# A nanobody against a viral thioredoxin-like protein

An exposed-looking landmark marks this site: a tryptophan just ahead of the target's CxxC motif. The target is a viral protein with a thioredoxin-like fold, and the binder is a 123-residue nanobody.

Target sequence: MKLATASWCVNCTPVKKYIEKHKLNIELLDIDKDMDEARKAGVRSIPALILEGKVSHIGAEQIINYLEEK

Starting nanobody: QVQLQESGGGLVQAGGSLRLTCALSERDSRIDILGWFRQPPGKEREFVASLNWSTGTTHYTDSVKGRFTISRDNAENTLYLQMNSLKTEDTAVYYCAAITVVDSKLSRLRWYWGQGTQVTVSS

This is the structural model for those sequences.
């Protein structure tokens, strides 16, 4: 499970804070560094949650709701 | 819209150098990330290098670190890839790419691609 994000992504901040607060083991996929992995996963917006190499959820609200239900 | 035009490809002997150029035509969009990709014969397109527009931070695939340098000329609106110490495995069609933010609320990203320039490294 990875979170597609960037250092300049303001809308990613709530998700990053949620992950940190709840100590979730989610790898960050920085689109500046990992452009090819982001491209292959079909990343069209950030933040995006990646499950099994593909985007599953987009935007902070949708991602946080999914993470709460786990 | 962003239009990308690559040039500077060609035939070069191993150990040689080439400088690829990507001319950028930006009318309606802010560019956030610039990059170079390549497609070797019979293989999938692979990442080479990226440059963050705002910070100037660069990233490289391991096989080109120390040999390739991505850079940009703001005055000329041009992206470069300086390729030194070329090897036969660097033979590929090279593409420049751009990512733009088109909706700041969702941080929606649009990918733009050039048409490619051939680099052939002979032994």
């Amino acid at each position: 499970m990875k979170l597609a994000t960037a250092s300049w992504c303001v809308n990613c901040t709530p998700v990053k804070k949620y992950i940190e607060k709840h100590k979730l083991n989610i790898e960050l996929l920085d689109i500046d560094k990992d452009m090819d992995e982001a491209r292959k996963a079909g990343v069209r917006s950030i933040p995006a949650l990646i499950l099994e190499g593909k985007v599953s959820h987009i935007g902070a609200e949708q991602i946080i709701n999914y993470l709460e239900e786990k | 819209q962003v239009q990308l035009q690559e040039s500077g490809g060609g035939l070069v002997q191993a150990g040689g150098s080439l400088r690829l150029t990507c001319a950028l035509s930006e009318r309606d969009s802010r560019i956030d990330i610039l990059g170079w990709f390549r497609q070797p014969p019979g293989k999938e397109r692979e990442f080479v290098a990226s440059l963050n527009w705002s910070t100037g931070t660069t990233h490289y695939t391991d096989s080109v670190k120390g040999r390739f340098t991505i850079s940009r000329d703001n005055a000329e609106n041009t992206l470069y890839l300086q390729m030194n110490s070329l090897k036969t495995e660097d033979t590929a069609v090279y593409y420049c790419a751009a990512i733009t933010v088109v909706d700041s609320k969702l941080s929606r990203l649009r990918w733009y691609w050039g048409q490619g320039t051939q680099v052939t490294v002979s032994s």

All structures here are models, and every effect on binding is a prediction drawn from them. Numbering runs sequentially along each chain rather than following an antibody scheme.

At the start, the nanobody's CDR3 reaches target W8 and N11 and pairs its backbone with target R44 and I46. CDR1, CDR2 and the framework cover the target stretch from I31 to R39. Each variant is built on the current lead, initially this design.

## S to Y at position 50

The variant scores below the starting design and is dropped. In CDR2, S50 hydrogen-bonds to the backbone of target D32 and lies against target M35. The tyrosine variant has no reliable pose, so crowding by the ring is only a guess.

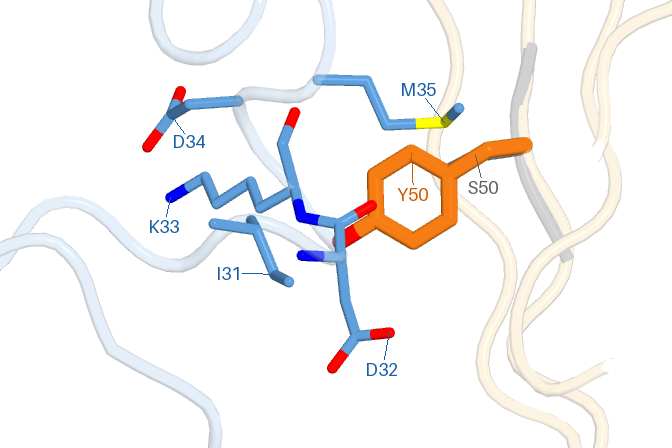
S to Y at position 50, overlaid on the earlier pose near target D32, K33 and M35, with the old side chain gray, the new one orange and target residues blue. The close-ups each come from a single predicted structure, whose polar contacts are dashed; only those that persist from model to model count as bonds in the text.

## G to E at position 35, V to F at 101, L to I at 106, R to H at 108

Together these are expected to hurt, and none is kept. Binder V101 rests on target W8, while the other three only graze the target. The model cannot place the variant with confidence, and no single mutation can be blamed.

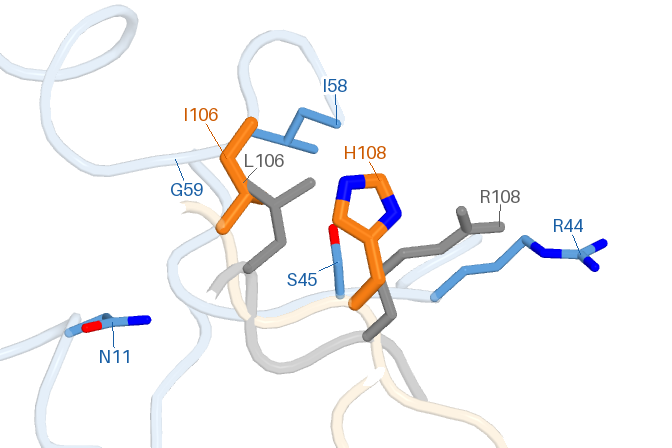
L to I at position 106 and R to H at 108, near target N11, R44 and S45.

## I to T at position 33, S to V at 107, W to L at 111

This variant is less likely to bind, by the model, so the lead stands. In the lead, I33 covers target I31, D32 and M35, S107 pairs with the backbone of target I46, and W111 lies on target M35 and R39. With all three changed, no dependable pose emerges.

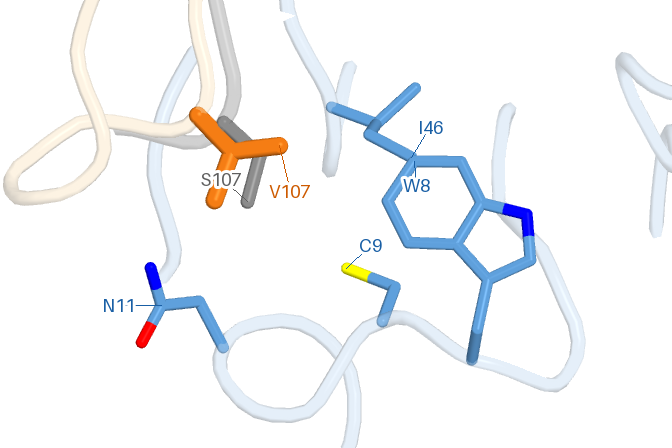
S to V at position 107, near target W8, N11 and I46.

## D to R at position 32

The predicted effect is positive, and this becomes the current lead. The CDR1 aspartate only brushes target W8, whereas arginine packs against it, plausibly because a long, cationic side chain suits an indole ring. Elsewhere, binder L109 gains target I46, while framework R45 and F47 lose their contacts with the target's helix.

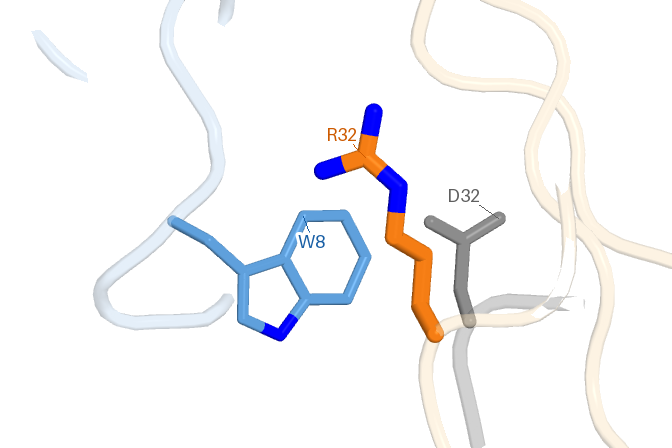
D to R at position 32, beside target W8.

## S to M at position 107, L to F at 109, W to D at 111

The trio scores above the lead and is carried forward. M107 gives up a hydrogen bond to target N11 but packs on W8, N11 and I46. F109 adds target M35, V43 and S45 to the leucine's I31, R44 and I46, and both positions keep their backbone pairing. D111 replaces tryptophan packing on target R39 with a salt bridge. Fuller packing and matched charge both make sense, though their shares cannot be separated.

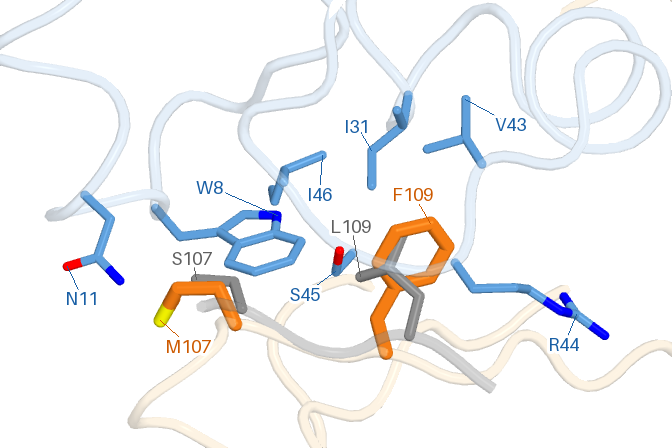
L to F at position 109 and S to M at 107, among target W8, I31, V43, R44 and I46.

## I to T at position 33

Alone on this lead, threonine is expected to help, and it is kept. Isoleucine simply leans on target W8 and D32. Threonine hydrogen-bonds to both while still packing on D32, so its hydroxyl probably explains the gain. The same mutation was in an earlier losing trio, which shows how little a group's result says about each member.

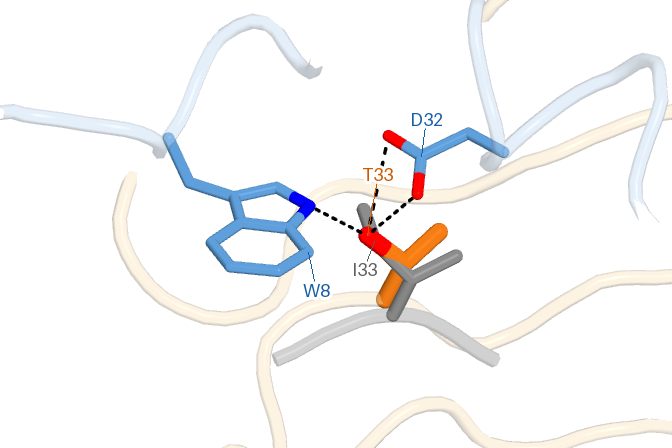
I to T at position 33, with target W8 and D32.

## T to V at position 33, V to I at 101, F to S at 109

The variant falls far below the lead in the prediction and is discarded. It removes the binder's T33 hydroxyl, enlarges a residue touching target W8, and strips away the ring covering target I31 and V43. Any of these could matter, and there is no trustworthy pose to decide among them.

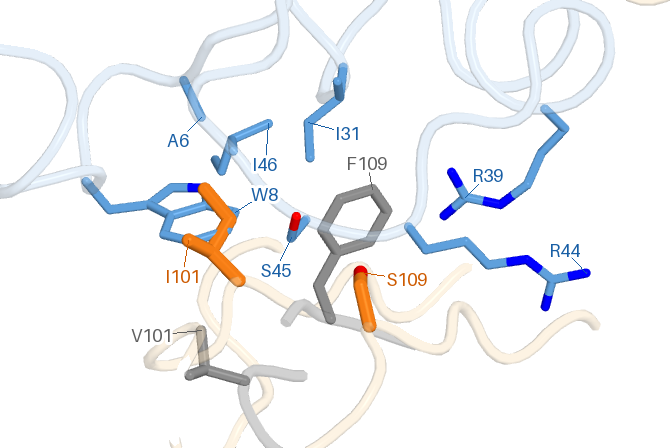
F to S at position 109 and V to I at 101, overlaid on the earlier pose near target W8, I31 and I46.

## T to K at position 33

Lysine makes binding much less likely, by the model, and T33 stays. A positive charge might seem to suit target D32, but no convincing pose forms. The long side chain probably cannot reproduce threonine's short-range bonds to target W8 and D32.

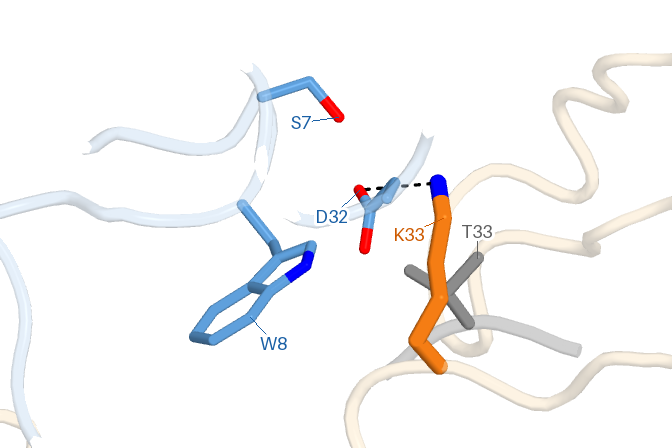
T to K at position 33, near target S7, W8 and D32.

## I to T at position 99

The predicted effect is strongly negative, so the isoleucine remains. From CDR3, I99 contacts target W8, I31, D32 and M35, a largely nonpolar cluster. A smaller, polar residue presumably fills that space poorly, although the variant's pose is too uncertain to confirm it.

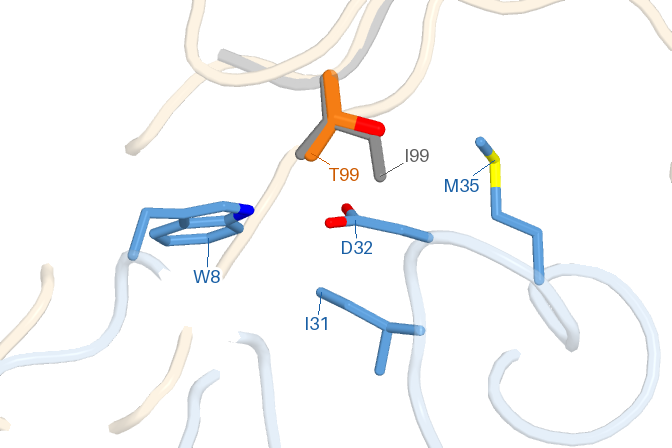
I to T at position 99, overlaid on the earlier pose among target W8, I31, D32 and M35.

## L to T at position 106

This variant scores above the lead and replaces it. Either side chain only skims target N11, S45 and I46. Binder F37 gains target K33, and binder R108 settles against target R44 despite their like charges. The contacts offer no clear explanation.

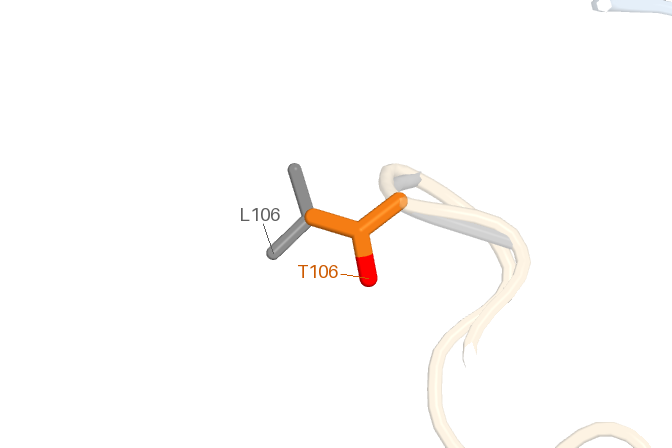
L to T at position 106, with no target residue close enough to draw.

## S to Y at position 50, on the newer lead

The predicted effect is now about neutral, and the lead is unchanged. Binder S50 no longer has a steady target contact, so there is less to lose than at the start. Tyrosine packs on target D32 and K33, while binder R108 stops packing on target R44.

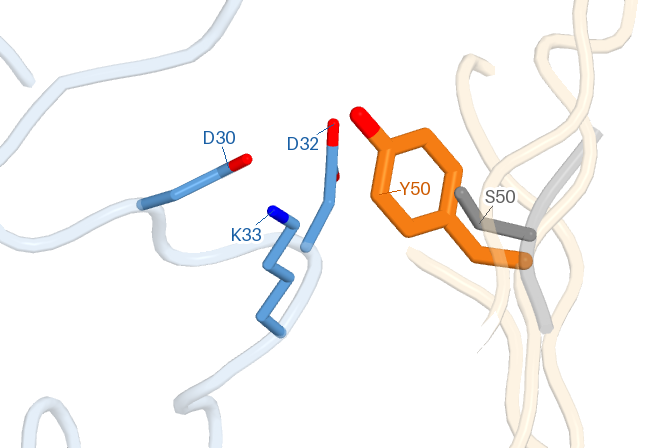
S to Y at position 50, near target D30, D32 and K33.

## R to G at position 32

Glycine is expected to hurt, and the arginine is retained. Packing on target W8 dwindles to a marginal touch, and binder R108 again loses its packing on target R44. Like the aspartate result, this suggests that position 32 needs enough reach to cover the indole.

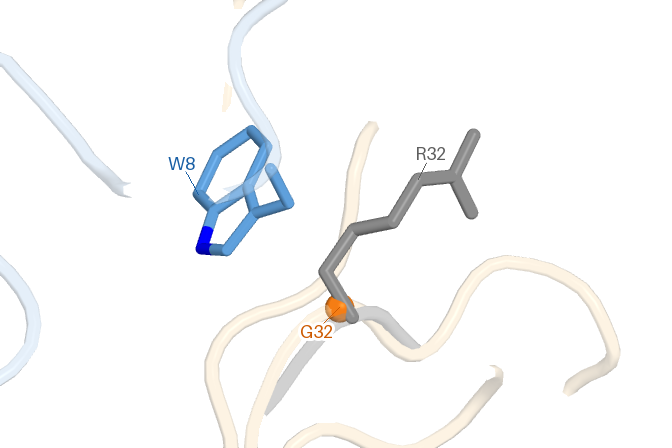
R to G at position 32, beside target W8.

## T to E at position 33

The variant scores far below the lead and is set aside, with no reliable pose. Glutamate removes the hydroxyl that bonds to target W8 and D32 and would put one acid near another. Since lysine also fares badly, size and hydrogen-bond geometry probably matter beyond charge.

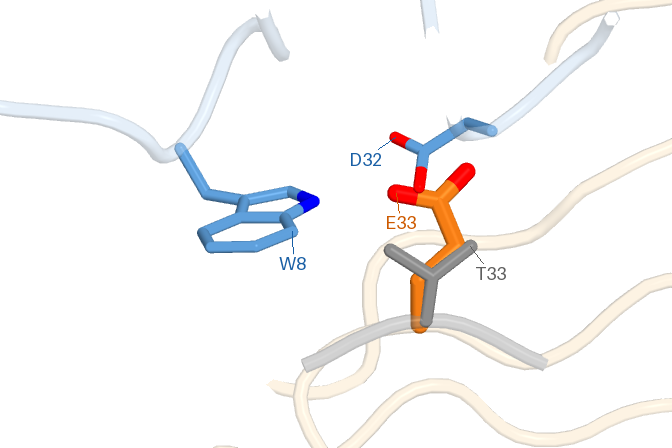
T to E at position 33, overlaid on the earlier pose near target W8 and D32.

## R to G at position 30, S to Y at 50, S to R at 104, F to Y at 109

This combination is more likely to bind, by the model, and becomes the current lead. Position 30 makes no steady contact either way, and R104 just reaches target N11. Y50 packs on target D32 and K33. Y109 keeps target I31, V43, S45 and the R44 backbone pairing, but releases M35 and I46. Binder F37 and A97 pick up target M35. Y50 was neutral alone, and the gain cannot be assigned to one mutation.

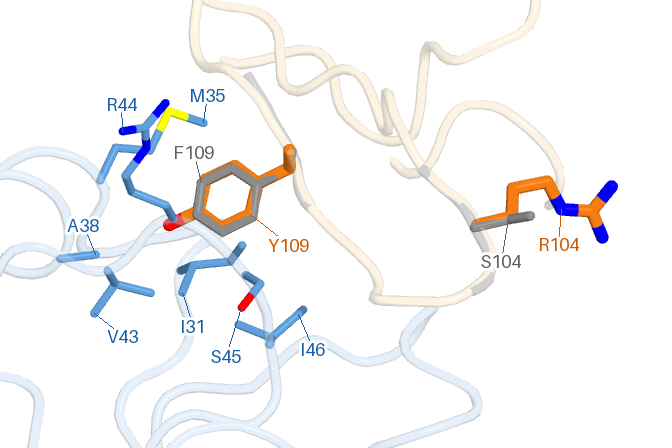
F to Y at position 109 and S to R at 104, with target I31, M35, V43 and R44.

## T to V at position 33, Y to S at 50, Y to L at 109

These are expected to hurt badly, and the lead holds. V33 touches target W8 and D32 but cannot hydrogen-bond to them. S50 trades ring packing for a bond to the target D32 backbone. L109 keeps its backbone pairing but shifts from target I31 and V43 toward W8 and I46. The lost hydroxyl bonds and aromatic packing are plausible causes, though neither is isolated.

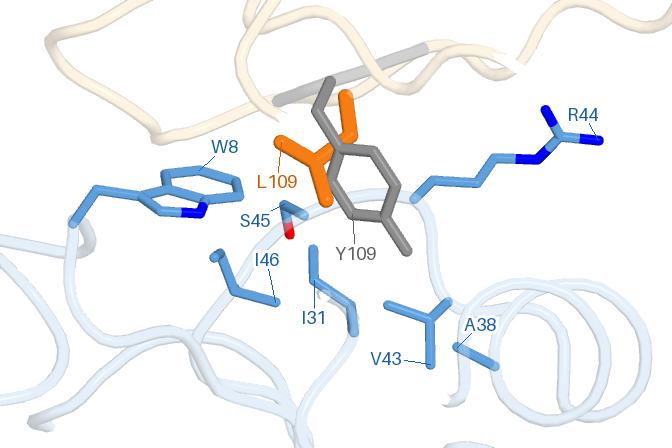
Y to L at position 109, among target W8, I31, V43 and I46.

## R to G at position 104

The predicted effect is large and negative, so R104 stays. Only a faint contact with target N11 disappears, and binder M107 even gains target C9. The contacts do not explain the drop; glycine may loosen CDR3.

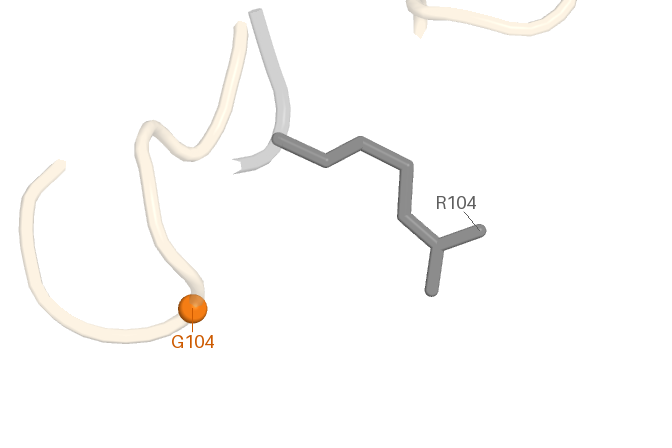
R to G at position 104, with the old binder overlaid on the new pose and no target residue close enough to draw.

## The best design

The best design is the lead that introduced G30, Y50, R104 and Y109, and it also carries R32, T33, T106, M107 and D111. It scores far above the start, with a confidently predicted interface.

Final nanobody: QVQLQESGGGLVQAGGSLRLTCALSERDSGIRTLGWFRQPPGKEREFVAYLNWSTGTTHYTDSVKGRFTISRDNAENTLYLQMNSLKTEDTAVYYCAAITVVDRKTMRYRDYWGQGTQVTVSS

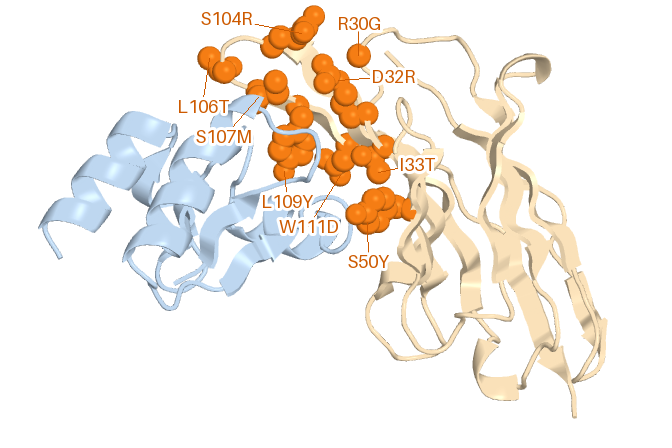
The final complex, with the target pale blue, the binder pale orange and side chains that differ from the start as orange spheres.

## What this target wants

The predictions favor surrounding target W8, here with binder R32, T33, I99, V101 and M107. Single mutations give the firmest guidance: a long side chain such as arginine at 32, a compact hydroxyl at 33 to bond with target W8 and D32, and nonpolar bulk at 99 against target I31 and M35.

They also favor CDR3 backbone pairing, from binder 107 to target I46 and from 109 to target R44. Methionine at 107, an aromatic ring at 109 and an acid at 111 facing target R39 are supported only as parts of groups. Tyrosine at 50 depends on its context.

The predictions argue against long charged residues at 33, threonine at 99, and glycine at 32 or 104. Positions 104 and 106 affect the predicted outcome despite minimal target contact, so such loop positions should not be assumed free to vary.